The target is a POTRA domain of BamA, an outer membrane protein assembly factor from Neisseria meningitidis serogroup B. The site is a mostly helical surface, and the binder is an antibody Fv.

Target: PTIGSLNITGAKMLQNDAIKKNLESFGLAQSQYFNQATLNQAVAGLKEEYLGRGKLNIQITPKVTKLARNRVDIDITIDEG

Starting design: VH: EVQLVESGGGLVQPGGSLRLSCAASGFTVLNFAMHWVRQAPGKGLEWVGAIQAFNGNTNYADSVKGRFTISADTSKNTAYLQMNSLRAEDTAVYYCARAFGLGPRPYLTYWGQGTLVTVSS VL: DIQMTQSPSSLSASVGDRVTITCRASQVIDDDLAWYQQKPGKAPKLLIYAADNLESGVPSRFSGSGSGTDFTLTISSLQPEDFATYYCQQYDSLPFTFGQGTKVEIK

Computed backbone of the complex, before any changes:
Amino acid sequence: PTIGSLNITGAKMLQNDAIKKNLESFGLAQSQYFNQATLNQAVAGLKEEYLGRGKLNIQITPKVTKLARNRVDIDITIDEG
Amino acid sequence: EVQLVESGGGLVQPGGSLRLSCAASGFTVLNFAMHWVRQAPGKGLEWVGAIQAFNGNTNYADSVKGRFTISADTSKNTAYLQMNSLRAEDTAVYYCARAFGLGPRPYLTYWGQGTLVTVSS
Amino acid sequence: DIQMTQSPSSLSASVGDRVTITCRASQVIDDDLAWYQQKPGKAPKLLIYAADNLESGVPSRFSGSGSGTDFTLTISSLQPEDFATYYCQQYDSLPFTFGQGTKVEIK
Repeated sequence: PTIGSLNITGAKMLQNDAIKKNLESFGLAQSQYFNQATLNQAVAGLKEEYLGRGKLNIQITPKVTKLARNRVDIDITIDEG
Repeated sequence: EVQLVESGGGLVQPGGSLRLSCAASGFTVLNFAMHWVRQAPGKGLEWVGAIQAFNGNTNYADSVKGRFTISADTSKNTAYLQMNSLRAEDTAVYYCARAFGLGPRPYLTYWGQGTLVTVSS
Repeated sequence: DIQMTQSPSSLSASVGDRVTITCRASQVIDDDLAWYQQKPGKAPKLLIYAADNLESGVPSRFSGSGSGTDFTLTISSLQPEDFATYYCQQYDSLPFTFGQGTKVEIK
């Protein structure tokens, strides 16, 4: 499937737009092929960014929604604790 | 605590080879892009190259392409800089740095202490 | 390659002074610009990312501004520990490049 949209919400210590831009450059951008392993890796890295900044209760919840024409939307919800 | 420790610097003759190591702790190298930046004595900073450990993709500055190779061993949580065909202008302190996130467009959040490479006959 | 030109190359200032350093990119880089501080014998330290975002733990007297090609680092009230060399870096496109540095010295 291809990516329809990537949306980041909930970042306060870090900027939602900066996180989005970073993840898009890693390959989670509109019209790119969706890869679950890539998403899992991106979430793991983002979690480590927060852990290194002392956010020990960080919760990052990715949600992948299937759309028509073999597309997906990606919503990443960040709870910094 | 995030730490990066470079090693492997030293004196080498022109045309020689040297491998630098960047041992990481406090984070998983697999989840980040790792960069090398150098600083010639009394000069500014020069980006050398980077690796995205997850997929092995590398990028290099034109000044080192074909001579330097960046790699990562995720089982040892370590990045490497293999330097071949060394020249006097490669003399510098070499820093490894970890970028923000996995993407190739980094600002460099954490830096090691640096290791000195001197290329001199 | 994108050239990053800093101004001035060096400056002398007193504790308490307002210090302004500029950085100009040879082409548009949006806000993909970072500022670093480096003290003699030490590794650079990230101060500002995305042109105007203060890195965690960096004192609020540091601020960044600008977008496109012209960027500024400001220290609102210079402290003794701020005497260092400052570098800008673009991360918009490969190869990533640094400015030549601005040395801030005690007057």

The site draws on a loop (M13 to Q15) and two helical stretches (D17 to F26 and A37 to R53). Binder residues carry VH or VL and are numbered sequentially along each chain; residues without a prefix are the target's. All structures and binding effects here are computed, and only experiments could confirm them.

## Design 1: VH F32Y

VH F32, in CDR-H1, rests against G45, E48 and E49. Is predicted binding stronger or weaker with tyrosine?

Weaker. No reliable pose emerges, so the contacts cannot say why the added hydroxyl hurts.

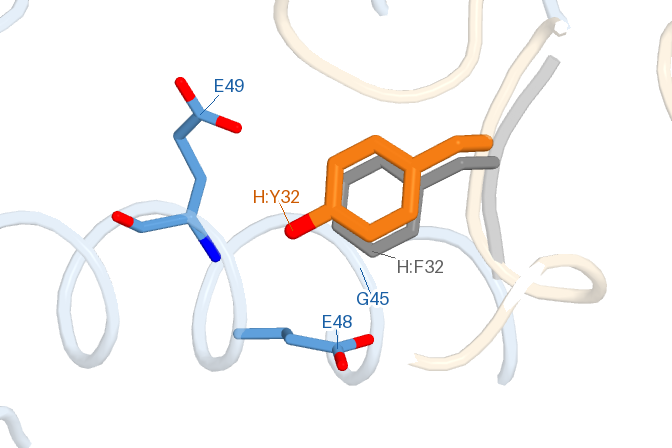
VH F32Y near G45, E48 and E49, with the old side chain gray, the new one orange and target residues blue. Throughout, dashed lines are the polar contacts of just the one model drawn; the text counts only contacts that most of the models share.

## Design 2: VH Y107F

VH Y107, in CDR-H3, makes no lasting target contact. Would ordering phenylalanine here give you a better binder?

Yes, by prediction, and this becomes the working design. VH F107 has no lasting contact either, but VL Y49 gains a hydrogen bond to the Q15 backbone, suggesting an indirect benefit.

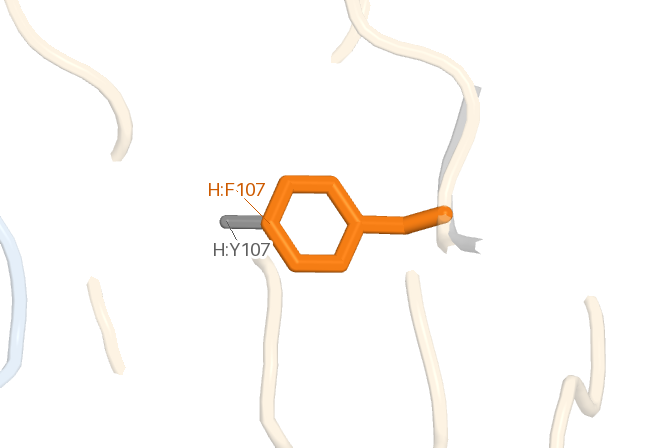
VH Y107F, with no target residue near enough to draw.

## Design 3: VH A53P/P104E/P106A and VL N53T

VH A53 (CDR-H2) has no stable contact, VH P104 leans on S25, and VH P106 grazes N22. VL N53 (CDR-L2) hydrogen-bonds to Q15. What verdict would you give these swaps?

Favourable: predicted binding goes up, and all four join the working design. VL T53 only brushes Q15, and the others hold no contact. Changing the prolines may reshape the loops, but no single swap can take credit.

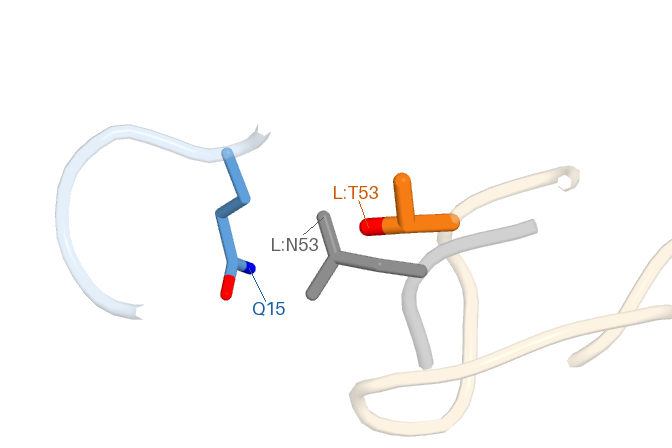
VL N53T beside Q15.

## Design 4: VH F32W/F54Q/G101I/L102I

VH F32 meets G45, E48 and E49, and VH F54 meets F26, T38 and Q41. The backbones of VH G101 and VH L102 bond to E49 and N22 respectively, with the leucine against S25 and F26. Stronger or weaker after the swaps?

Far weaker, as modelled. VH W32 and VH Q54 hydrogen-bond to E49 and Q41, and VH I102 keeps the N22 bond. VH I101 loses the E49 bond and presses on I19, N22 and L46. Bulk in place of glycine may strain the loop, though no swap is isolated.

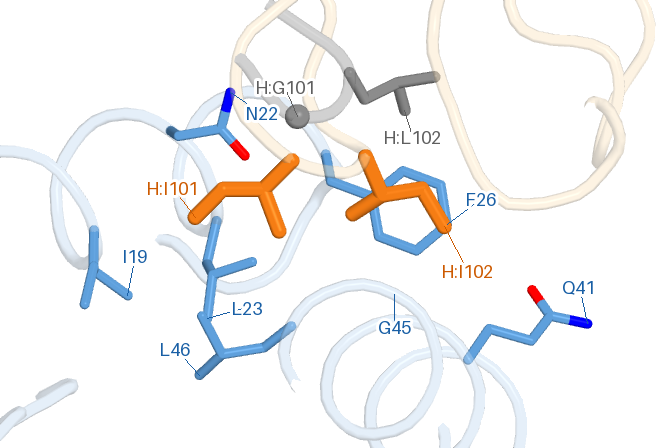
VH G101I/L102I among I19, N22, L23, F26, Q41, G45 and L46.

## Design 5: VH F32K

The VH F32 ring lies on G45 and the acidic pair E48 and E49. Would lysine give you a better binder?

No, a worse one is predicted. VH K32 forms a salt bridge with E49 and bonds to the G45 backbone, but leaves E48. These polar links apparently cannot replace the ring's packing.

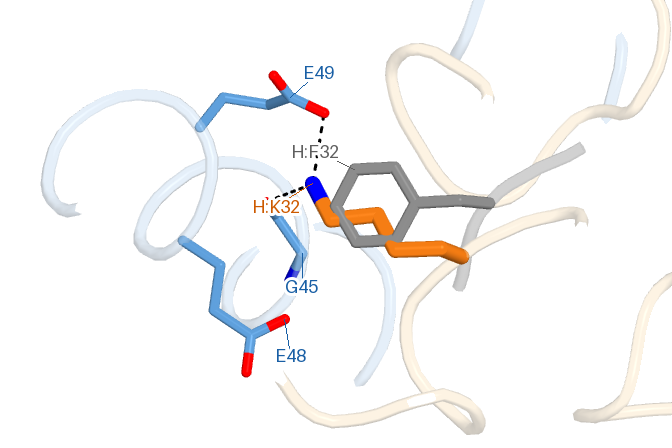
VH F32K near G45, E48 and E49.

## Design 6: VH L102F/F107L

VH L102 touches S25 and F26 and bonds to N22, while VH F107 skims A18. What is your verdict?

Unfavourable: computed binding goes down. VH F102 keeps the N22 bond and meets L23, F26 and A42, VH L107 holds no contact, and VH F32 loses its packing against E49. Either swap could be responsible.

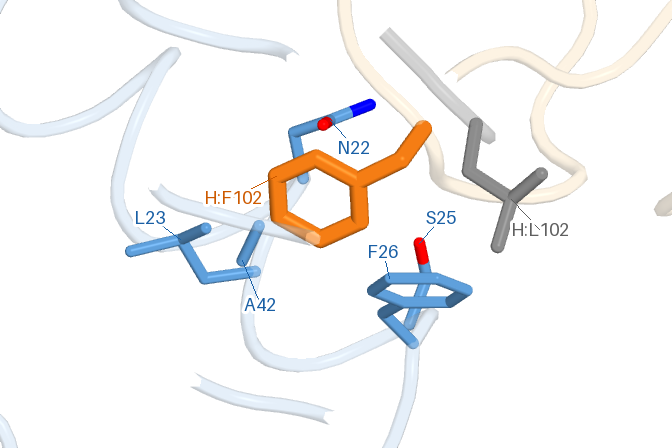
VH L102F with N22, L23, S25, F26 and A42.

## Design 7: VH L30I/F100R and VL Y49H/E55K

VH L30 grazes Q41, and VH F100 nestles among L14, A18, I19, N22 and E49. Framework residue VL Y49 bonds to the Q15 backbone, and VL E55 pairs with R53. Which word fits the variant, stronger or weaker?

Much weaker in the prediction, with no dependable pose. Placing a charge in the partly hydrophobic surroundings of VH F100 is a plausible cause, but the other swaps may contribute.

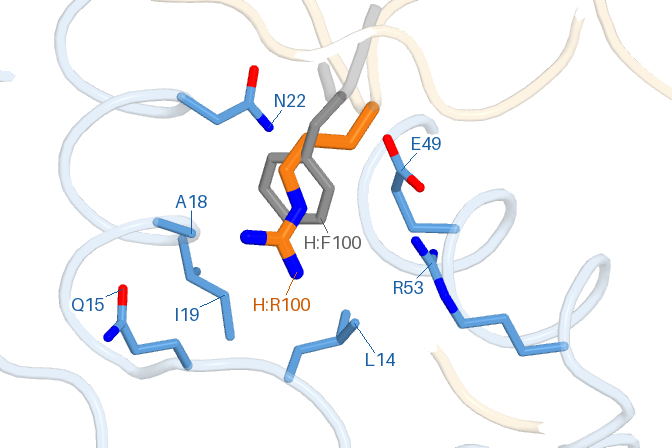
VH F100R laid onto the working design's pose, with L14, Q15, A18, I19, N22, E49 and R53.

## Design 8: VH F100Y

VH F100 spans from L14, A18, I19 and N22 across to E49. Would ordering tyrosine improve on the working design?

No, expect an equivalent binder, so phenylalanine stays. VH Y100 keeps those neighbours and adds a backbone hydrogen bond to N22. The shared ring probably does the work.

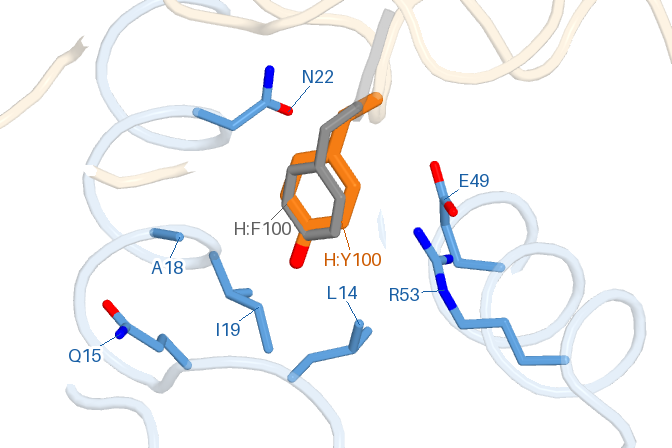
VH F100Y among L14, A18, I19, N22 and E49.

## Design 9: VH R98E

VH R98, at the base of CDR-H3, forms a salt bridge with E49 but sits near the positive R53. How would you judge reversing its charge?

Neutral: predicted binding is flat, and arginine stays. VH E98 loses the bridge and faces the like charge of E49. Relief from repulsion by R53 may offset that, as may new VH R105 contacts with K21 and N22.

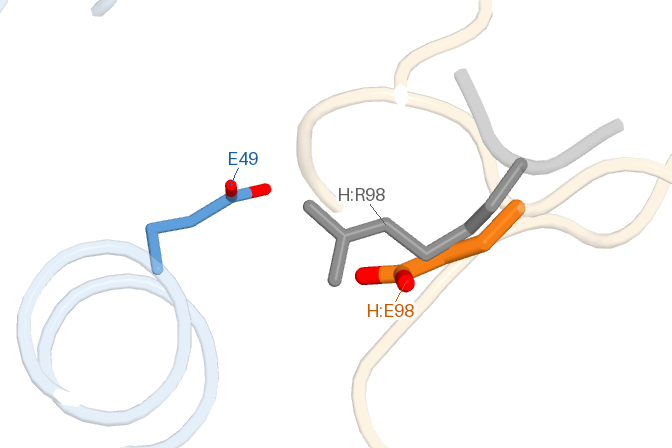
VH R98E beside E49.

## Design 10: VH R98S

The same arginine, paired with E49 and close to R53, now becomes serine. Stronger or weaker?

Far weaker, by computation. VH S98 makes no lasting contact. The lost bridge alone cannot explain this, since glutamate loses it too. A longer side chain may be needed to support the loop.

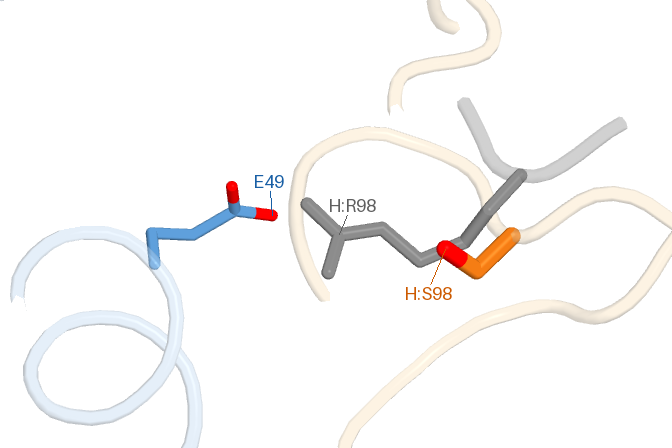
VH R98S beside E49.

## Design 11: VL Y49R

VL Y49 lies against Q15 and bonds to its backbone. Would arginine give you a better binder?

No, the prediction is about equal, and tyrosine stays. VL R49 bonds to the M13 backbone instead and nears the like charge of R53. Gains and losses seem to cancel.

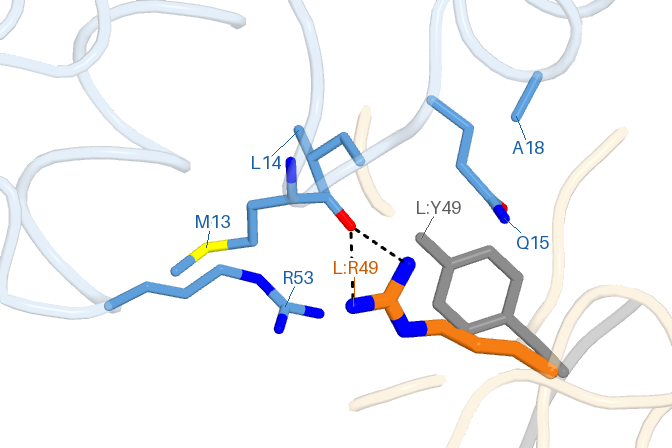
VL Y49R with M13, L14, Q15, A18 and R53.

## Design 12: VH F27L/N31F

In CDR-H1, VH F27 just reaches E48, while VH N31 hydrogen-bonds to Q41 and touches G45. What verdict does this pair earn?

Strongly unfavourable: predicted binding drops sharply. VH L27 settles against E48, and VH F31 touches Q41 without the hydrogen bond. Losing a small polar side chain may be the cost, though neither swap is tested alone.

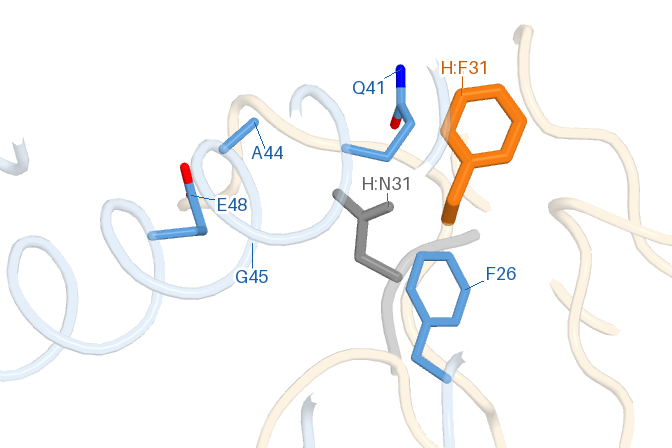
VH N31F with F26, Q41, A44, G45 and E48.

## Design 13: VH L102P

VH L102 rests on S25 and F26, and its backbone bonds to N22. Is binding stronger or weaker with proline?

Stronger, as modelled, and proline enters the working design. VH P102 sits against L23 and F26. Its N22 bond is gone, but the VH R105 backbone gains one. Proline's rigid ring may hold CDR-H3 in a shape that suits this hydrophobic patch.

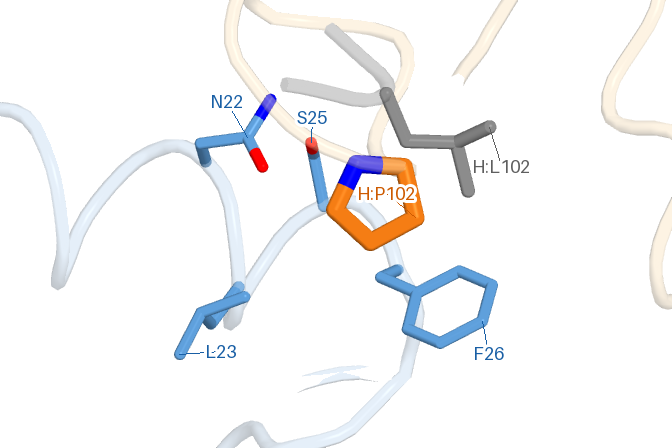
VH L102P with N22, L23, S25 and F26.

## Design 14: VL E55Q/S56A

In CDR-L2, VL E55 forms a salt bridge with R53, and VL S56 lightly touches M13 and R53. Would ordering this pair get you a better binder?

Yes, a better one is predicted, and both swaps are kept. VL Q55 hydrogen-bonds to R53, while VL A56 holds no contact. A neutral partner seems sufficient for R53, but the contacts do not explain the gain.

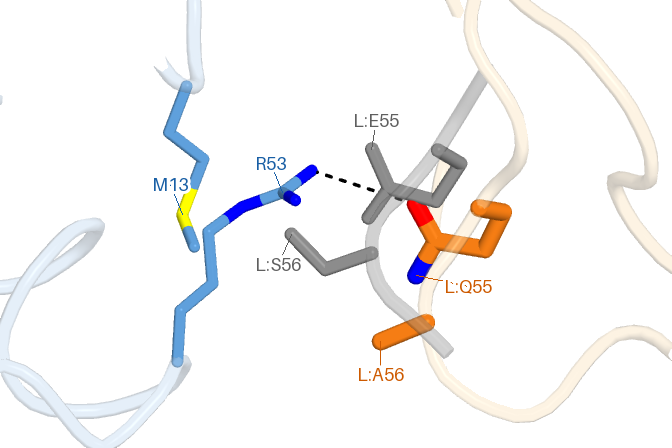
VL E55Q/S56A near M13 and R53.

## Design 15: VH N31V/F54N/R105W and VL Y49W

In the working design, VH N31 bonds to Q41 and E48, and VH F54 covers F26, A37 and Q41. VH R105 lies along K21, with backbone bonds to N22 and S25. VL Y49 bonds to R53 and the M13 backbone. Your verdict?

Very unfavourable: computed binding falls a long way. VH V31 and VH W105 only skim the target, VH N54 keeps just F26, and VL W49 lies on L14, Q15 and A18. The lost hydrogen bonds and aromatic packing probably matter, but the blame cannot be divided.

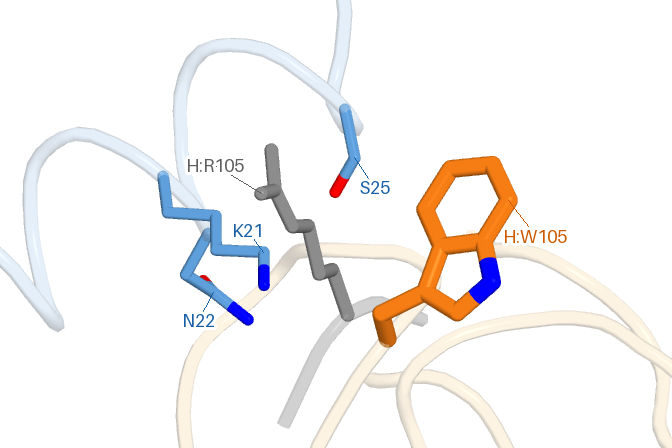
VH R105W with K21, N22 and S25.

## What the target asks of a binder

The best overall is design 14, which carries VH A53P/L102P/P104E/P106A/Y107F and VL N53T/E55Q/S56A. It is predicted to bind far better than the start, with a confidently modelled interface.

Final design: VH: EVQLVESGGGLVQPGGSLRLSCAASGFTVLNFAMHWVRQAPGKGLEWVGAIQPFNGNTNYADSVKGRFTISADTSKNTAYLQMNSLRAEDTAVYYCARAFGPGERAFLTYWGQGTLVTVSS VL: DIQMTQSPSSLSASVGDRVTITCRASQVIDDDLAWYQQKPGKAPKLLIYAADTLQAGVPSRFSGSGSGTDFTLTISSLQPEDFATYYCQQYDSLPFTFGQGTKVEIK

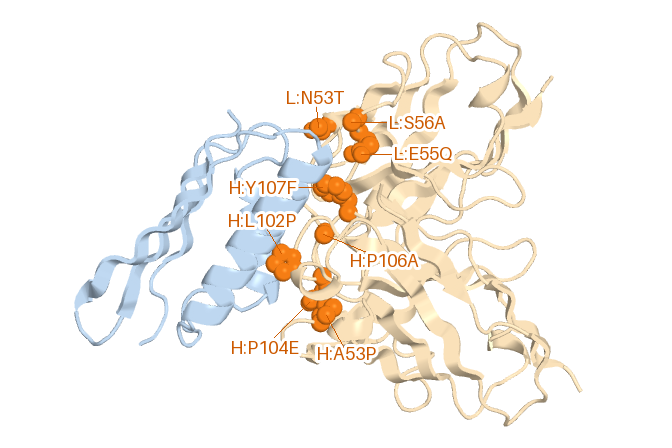
The final complex, with the target pale blue, the binder pale orange and side chains that differ from the start as orange spheres.

The predictions favour rings against the helices: phenylalanine at VH 32 on E48 and E49, phenylalanine or tyrosine at VH 100 by A18, I19 and N22, and proline at VH 102 on L23 and F26. They also lean toward keeping VH F54 on F26 and Q41, VH N31 bonded to Q41 and E48, and glycine at VH 101, though that evidence comes only from combined swaps.

Polar contacts surround this core in the model. The CDR-H3 backbone bonds to N22 and S25, VL D30 and VL D32 pair with K21, VL Q55 bonds to R53, and VH R98 pairs with E49, although glutamate there fares about equally. Positions with little direct contact also count, as the preference for phenylalanine at VH 107 shows.

The predictions argue against tyrosine or lysine at VH 32, serine at VH 98, and replacing several core contacts at once. A new salt bridge does not by itself raise predicted binding, so weigh it against the packing it displaces.